Designing a nanobody against ferric-chelate reductase

A protein surface that mixes oily side chains with charged ones poses a chemical problem: a binder has to cover the nonpolar parts without stripping water from charges it cannot pair. Here that surface belongs to ferric-chelate reductase (NAD(P)H), and the binder is a nanobody. All structures and outcomes below are computational predictions about the interface, and none is a measurement.

Target sequence: MDVEAFYKISYGLYIVTSESNGRKCGQIANTVFQLTSKPVQIAVCLNKENDTHNAVKESGAFGVSVLELETPMEFIGRFGFRKSSEFEKFDGVEYKTGKTGVPLVTQHAVAVIEAKVVKECDVGTHTLFVGEAVDAEVLKDAEVLTYADYHLMKKGKTPRTATVYFESK

Starting nanobody: QVQLVETGGGLVQAGGSLRLSCATSGFTLDEAYSGWYRQAPGKERELVASIYSGGDTEYADSVKGRFTISRDNAKNTISLEMNSLKPDDTAVYYCNIVLSILDPKQNWGQGTQVTVSS

The predicted pose of the binder on its target:
Amino acid sequence: MDVEAFYKISYGLYIVTSESNGRKCGQIANTVFQLTSKPVQIAVCLNKENDTHNAVKESGAFGVSVLELETPMEFIGRFGFRKSSEFEKFDGVEYKTGKTGVPLVTQHAVAVIEAKVVKECDVGTHTLFVGEAVDAEVLKDAEVLTYADYHLMKKGKTPRTATVYFESK
Amino acid sequence: QVQLVETGGGLVQAGGSLRLSCATSGFTLDEAYSGWYRQAPGKERELVASIYSGGDTEYADSVKGRFTISRDNAKNTISLEMNSLKPDDTAVYYCNIVLSILDPKQNWGQGTQVTVSS
């Protein structure tokens, strides 16, 4: 088995959010994609150990923020590795409350999508949630952040850009 | 396996300084997200400082300007320099590592006690 084949799968980078019992949860995810267009169905796949997984399972709803290319590493890290209270993670973060009560992070987002869970599939360590979209909004005209771009940022490299890589001009 | 060992805690007078150290092994430190948390008796564990793989840092408001987090990839250590210590800084301090933002398993050390006397 050539494991490098798995690295050829392309992903965006997103914040997946939910709410349960008054507690807001959010995390970084790359396993988000659209399944169908009529009705619009969105899949998210979350590790069972994550607070956000449990919030989605309990509330039956989730938000997806499509991150812009220019999202700072500090902002990604706030949602990516903190196991802090909802107050600390969302304090000072721009978001709106969706129709289902879930937070929709608008800061650094090109678009936000809100969905109600209609199906879930236990895939061992993770649950695959399928949600029917109940709202969606485009917030700005910007390039999206991909998982590949994130890996370049981890190594201190400049993400792809339409305008500037000084050495290549 | 991931291993984290904190050292450098102890008893110190208010206004004093301490340097905490976290020895790391079992992973590549320069690719990890690293942090220091603390837990006072009867309180929840709270973030004190973090350092990202690219070197950027973040601090709790209560410690800004007094504490400095740093990382030495060659020595596999994460440090917390604590200055102008206050009795309210008394807590068990924990080193924290997250290897992947997609499956953010929290890796914790055993903790080191810091006690600040007035």

Residues are numbered sequentially along each chain, not by an antibody convention. Each mutant is compared with the parent sequence, meaning the best design up to that point. The starting nanobody has no reliably predicted position on the target.

1. What do V98I and I101T do together in the nanobody's CDR3? With the parent unplaced, neither old residue has known contacts. The mutant scores below the parent and also lacks a dependable pose. Threonine makes position 101 smaller and more polar, but its effect cannot be separated from that of V98I.

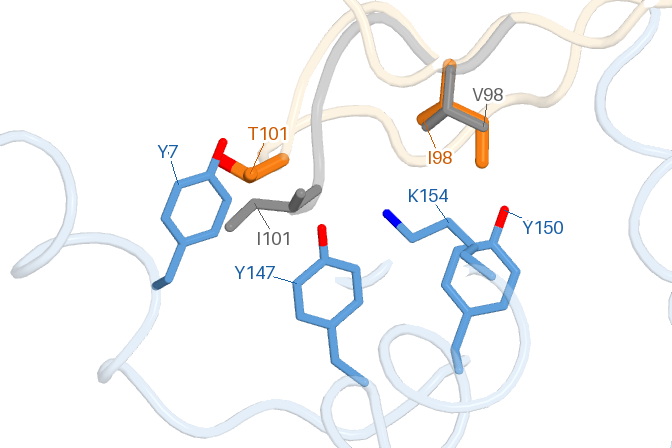
I101T and V98I near target Y7, Y147, Y150 and K154, with the old binder laid onto the new pose; old side chains are gray, new ones orange and target residues blue. These views use one predicted model apiece and draw its polar contacts as dashes; the description keeps to bonds found in a majority of the models.

2. How does L102Y, also in CDR3, fare? The leucine has no established partners yet. The mutation is predicted to be damaging. Tyrosine adds a ring and a hydroxyl, but the placement stays too uncertain to say what they disturb.

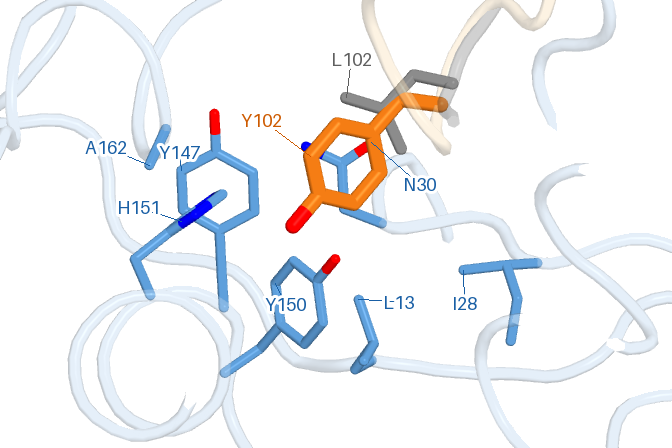
L102Y with target L13, I28, N30, Y147 and Y150.

3. What happens when Y52F removes a hydroxyl from CDR2? The tyrosine's contacts are undefined at this stage. The change is predicted to be tolerated, with no clear gain, and the parent is kept. The binder still has no settled orientation, so this says little about the hydroxyl's role.

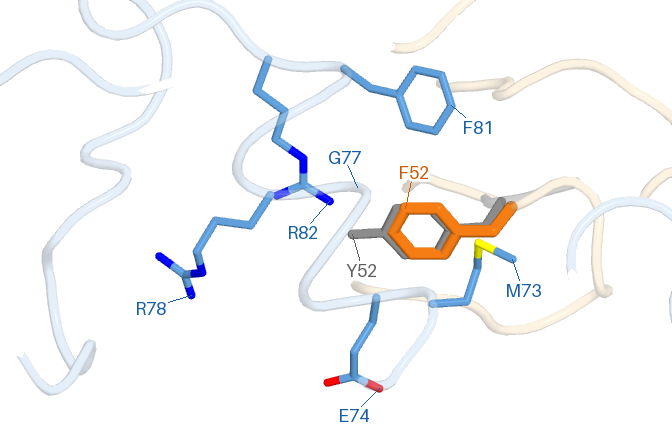
Y52F with target M73, E74, G77 and F81.

4. What comes of replacing aspartates with D56Y in CDR2 and D103H in CDR3? Neither has a known partner in the parent. The mutant scores about level and is not adopted. Its Y56 rests against target M73 and its H103 hydrogen-bonds to target N47, so identifiable contacts need not bring a better score.

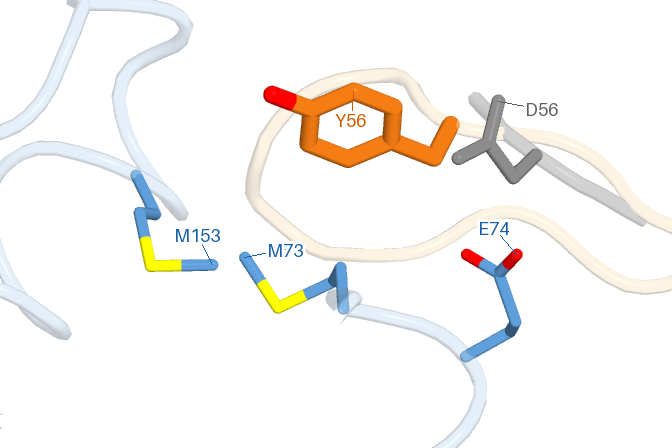
D56Y with target M73, E74 and M153.

5. What if an acid is added by Y33E in CDR1 and another removed by D56S in CDR2? The old contacts are again unknown. The pair is predicted to be roughly neutral, and the parent stays. Net charge is unchanged, and no trustworthy pose emerges to show what either residue does.

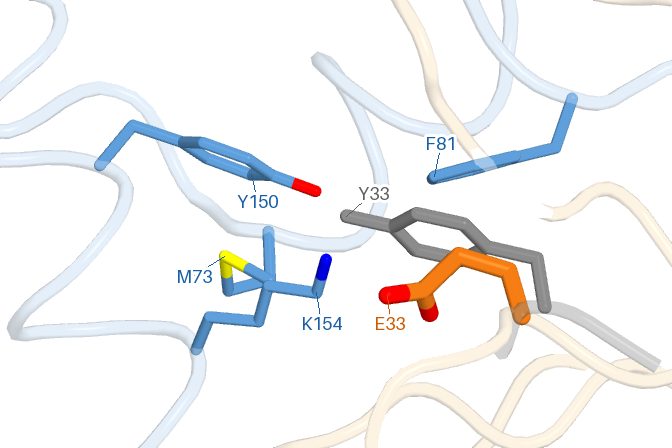
Y33E with target M73, F81, Y150 and K154.

6. How does CDR3 respond to I101F with Q106R? Neither original side chain can be assigned a contact. Together the mutations are predicted to weaken binding. The complex remains uncertain, and either the bulky ring or the added positive charge could be responsible.

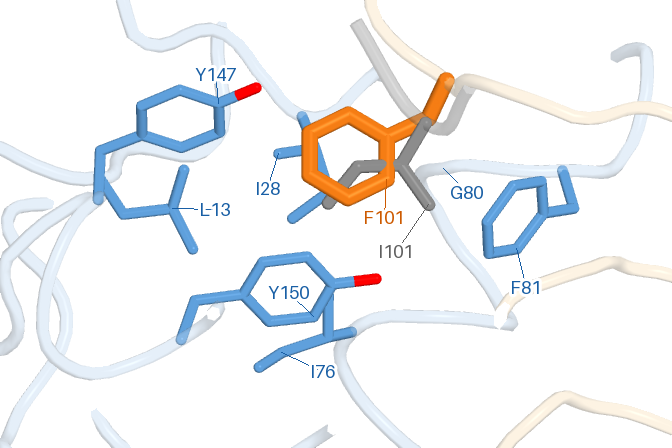
I101F with target L13, I28, I76, F81 and Y150.

7. What does Y33R do on its own? This CDR1 tyrosine still has no defined neighbors on the target. The mutant scores below the parent. A flexible cation may suit the position less well than a ring, but there is no reliable pose to support that explanation.

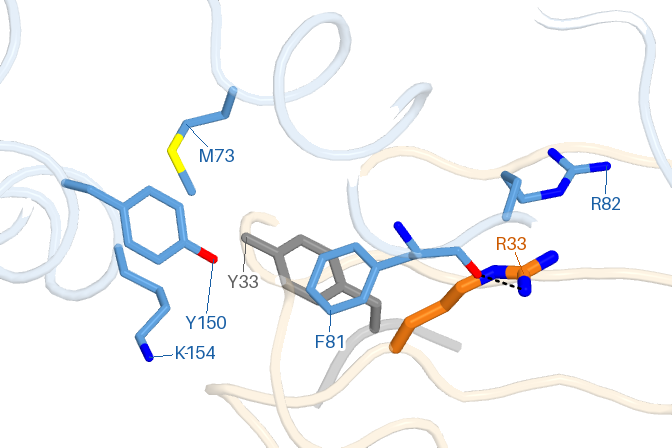
Y33R with target F81, R82, Y150 and K154.

8. How does Y52F behave alongside E58Y? Both positions lie in CDR2, with no contacts established. The score is essentially unchanged, so the parent remains. Trading an acid for another aromatic residue leaves the nanobody's position unresolved.

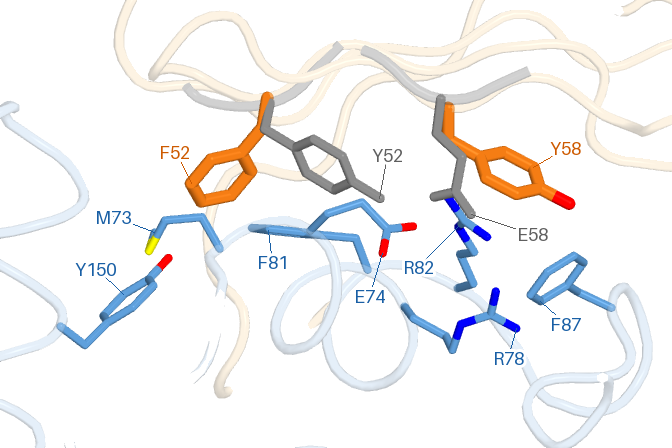
Y52F and E58Y with target M73, E74, F81 and R82.

9. What is the effect of I101L, which moves a branch in a CDR3 side chain? The isoleucine has no assignable contacts. The mutation is predicted to be advantageous, and this mutant becomes the parent sequence. A pose is now defined, with L101 nestled among target L13, I28, I76, G80, F81 and Y150. This largely nonpolar pocket suits a hydrocarbon side chain, and leucine's shape probably enters it more easily in this version of the binder.

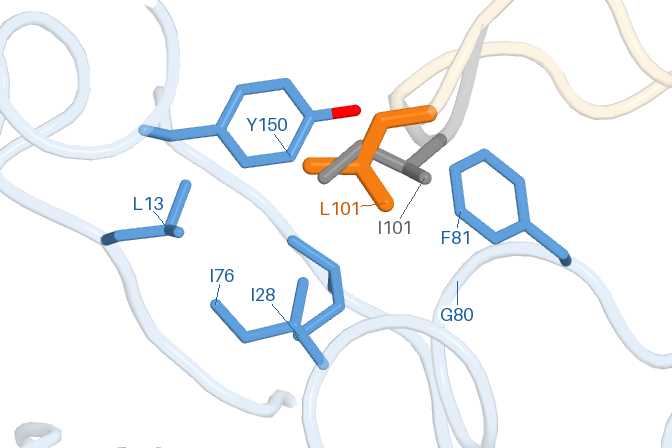
I101L with target L13, I28, I76, G80, F81 and Y150.

10. What follows from S53P in CDR2? The serine lies against target K154 and hydrogen-bonds to its backbone. Proline is predicted to strengthen binding and is carried forward. It gives up that bond but keeps touching K154 and reaches target M73 and F81, while binder E31 gains a salt bridge to K154. The ring probably covers this nonpolar patch better than serine and may also stiffen the loop.

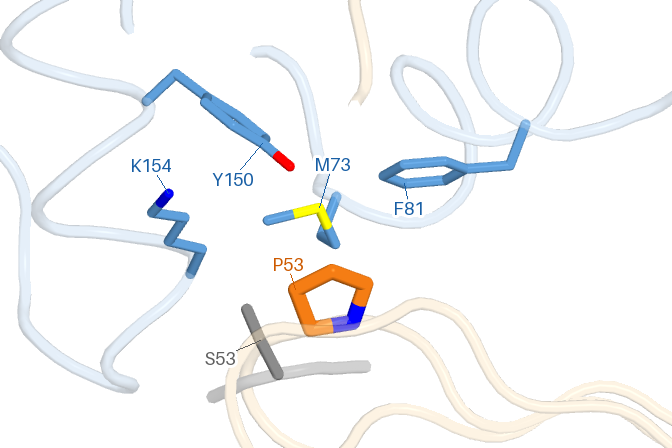
S53P with target M73, F81, Y150 and K154.

11. What does L101K do? The leucine occupies the pocket lined by target L13, I28, I76, G80, F81 and Y150. This mutant scores far below the parent, and the binder can no longer be placed with confidence. The likely cause is the cost of taking a charged amine out of water and into a pocket with no acid to pair it.

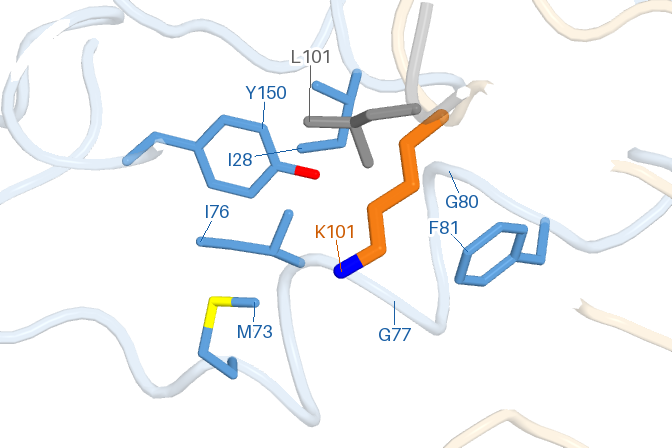
L101K with target I28, I76, G80, F81 and Y150.

12. How do Y33H in CDR1 and V98W in CDR3 act together? Both old residues touch target F81. The mutant scores above the parent and replaces it. H33 stays on F81, while W98 spreads across target F81, R82 and K83 and hydrogen-bonds to the F81 backbone. Binder P104 gains contact with target N47, E49 and N50, although hydrogen bonds from binder Y37 to target R82 and from binder Q106 to the F81 backbone disappear. Tryptophan's broad ring and NH donor are a plausible source of the gain, but neither mutation is tested alone.

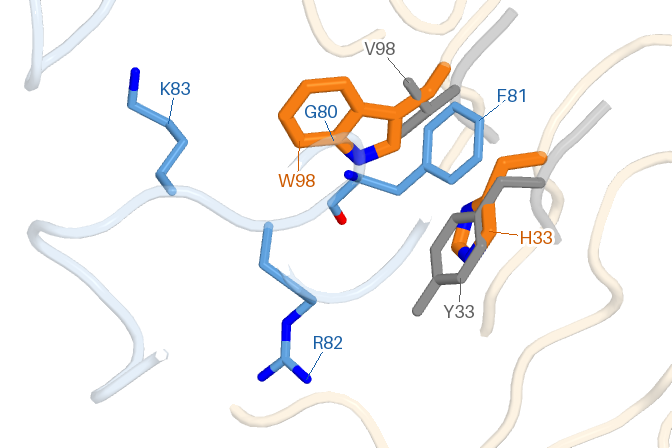
V98W and Y33H with target G80, F81, R82 and K83.

13. What happens when L101I restores the original residue? The leucine still sits in its nonpolar pocket. The reversal is predicted to be tolerated, scoring about the same, and leucine is retained. Isoleucine loses target L13 but keeps I28, I76, G80, F81 and Y150. Leucine's earlier advantage therefore seems to depend on context: with the intervening mutations in place, either isomer serves.

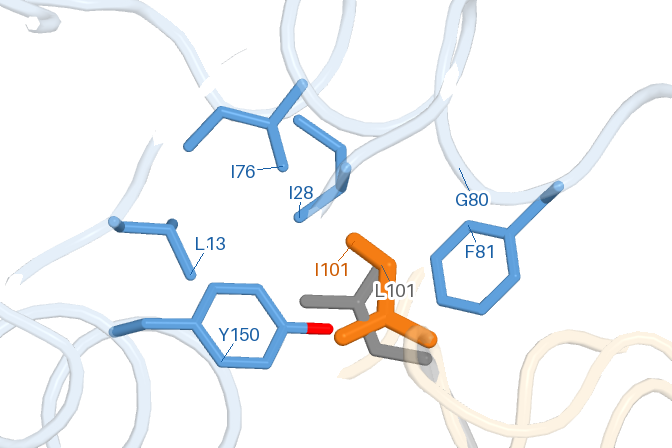
L101I with target L13, I28, I76, F81 and Y150.

14. What results from Y52F in CDR2 combined with P104R in CDR3? The tyrosine covers target M73, E74, G77 and F81, and the proline leans on target N47, E49 and N50. The pair is predicted to be severely damaging. F52 loses F81. R104 touches target Q27 and hydrogen-bonds to N50 and the backbones of G80 and R82, but comes close to the positive K89. Binder E58 gains a salt bridge to target R82, while binder L101 loses target L13 and binder L102 loses target I28 and A29. Charge repulsion and looser CDR3 packing may outweigh the new bonds. Y52F is neutral alone only in the unplaced starting design, so it could share the blame.

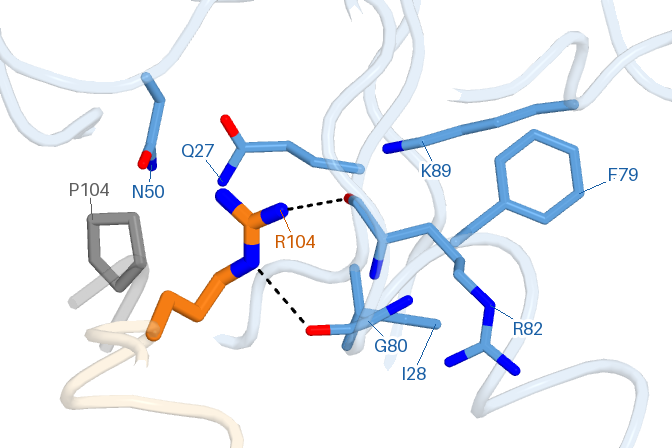
P104R with target Q27, N50, G80, R82 and K89.

15. How does P53D, an acid next to a target lysine, turn out? The CDR2 proline contacts target M73, F81 and K154. The mutant scores below the parent. Aspartate forms a salt bridge with K154 and a hydrogen bond to target Y150, but leaves M73 and F81, and binder G54 loses its backbone hydrogen bond with K154. As with serine, polar bonds appear to be worth less here than proline's packing and loop shape.

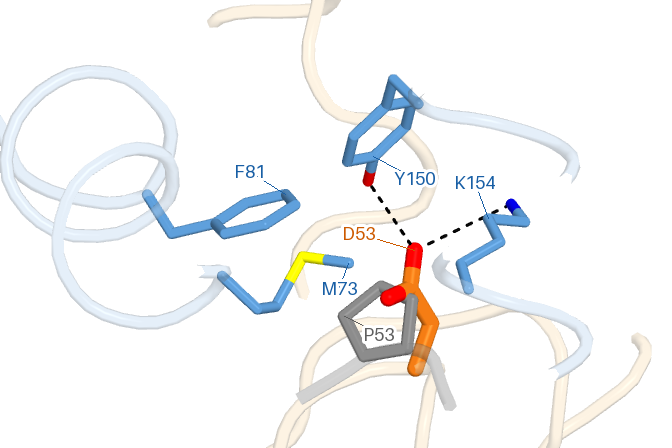
P53D with target M73, F81, Y150 and K154.

16. What do W98I and S100D do to CDR3? The tryptophan spans target F81, R82 and K83 and bonds to the F81 backbone, whereas the serine only grazes F81. The combination is predicted to weaken binding. I98 keeps only its F81 packing, and D100 just brushes target F81 and Y147. Binder P104 loses its contacts, though binder E31 gains packing on target K154 and K155 and binder D103 bonds to target N47. The result fits a useful role for tryptophan, but the new acid may also carry a cost.

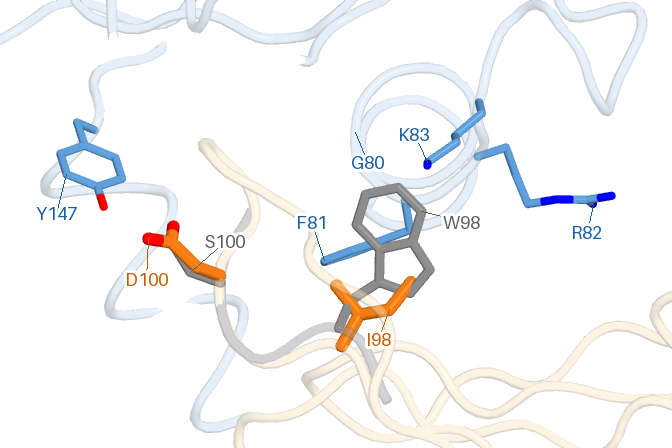
W98I and S100D with target F81, R82, K83 and Y147.

17. What about H33M in CDR1? The histidine rests against target F81. Methionine is predicted to be damaging. It too touches F81, but binder Y52 loses that residue, W98 loses its hydrogen bond, and framework L47 loses target R82. Added contacts from binder E31 to target K154 and K155, and a salt bridge from binder E58 to target R82, do not compensate. The compact ring may hold its neighbors around F81 better than a flexible chain does.

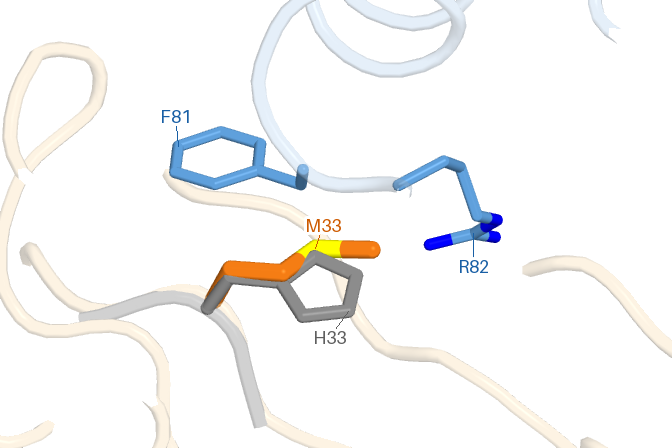
H33M with target F81 and R82.

18. What is the effect of T28I in CDR1 with L99V in CDR3? Neither old residue makes lasting contact with the target. The mutant scores above the parent and takes its place. The new residues also stay off the target, and the only added contact is binder E31 packing against target K154. An indirect effect on loop shape is possible, but the contacts neither explain the gain well nor show which mutation matters.

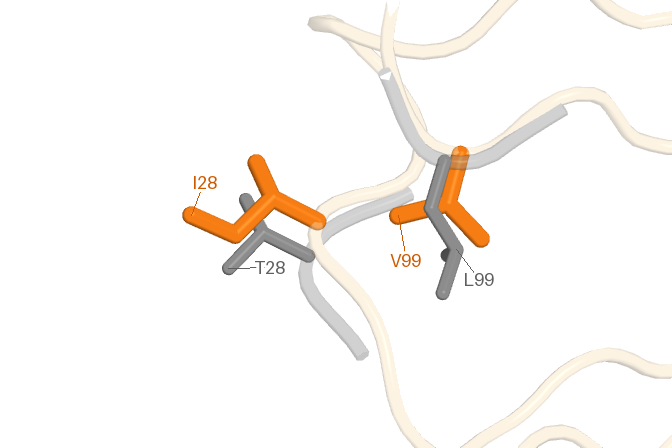
T28I and L99V, with no target residue close enough to be drawn.

That last mutant is the best design overall, carrying T28I, Y33H, S53P, V98W, L99V and I101L. It scores far above the starting nanobody, and its interface is predicted with confidence.

Final nanobody: QVQLVETGGGLVQAGGSLRLSCATSGFILDEAHSGWYRQAPGKERELVASIYPGGDTEYADSVKGRFTISRDNAKNTISLEMNSLKPDDTAVYYCNIWVSLLDPKQNWGQGTQVTVSS

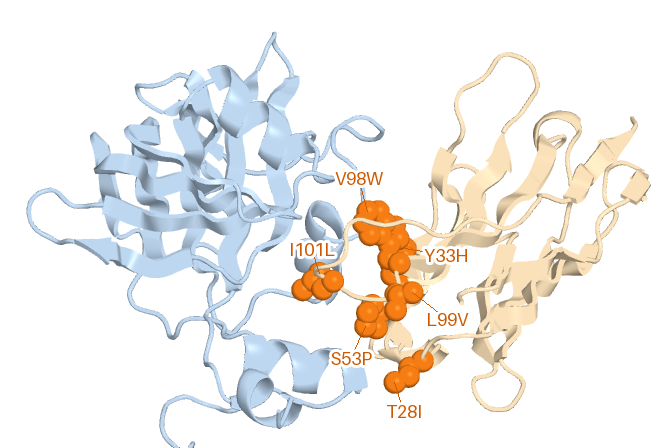
The whole final complex, with the target pale blue, the binder pale orange and side chains that differ from the start as orange spheres.

For this target, the predictions favor an interface built around F81 and the adjoining nonpolar pocket. Binder position 101 fills that pocket best with a branched hydrocarbon, leucine or, once the rest is in place, isoleucine. Beside it, binder L102 covers target I28, A29, N30 and Y147. The favored design surrounds F81 with rings: histidine at 33, tyrosine at 52, proline at 53 and tryptophan at 98, which also bonds to the target backbone. Binder P104 rests on target N47, E49 and N50, though its support, like that for Y52 and W98, comes from paired mutations.

Polar contacts complete the modelled interface: binder E31 pairs with target K154, binder G54 bonds to that lysine's backbone, and binder Q106 bonds to target E86. Binder D56 remains near the like-charged target E74, but the mutants that remove it, both made on the unplaced starting design, show no gain.

The predictions argue most strongly against lysine at 101 and against arginine at 104 combined with phenylalanine at 52. They also disfavor aspartate at 53, methionine at 33 and, in the starting design, arginine at 33 and tyrosine at 102. At this site, a new salt bridge or hydrogen bond is predicted to be a poor trade when it costs packing on F81 or in the pocket.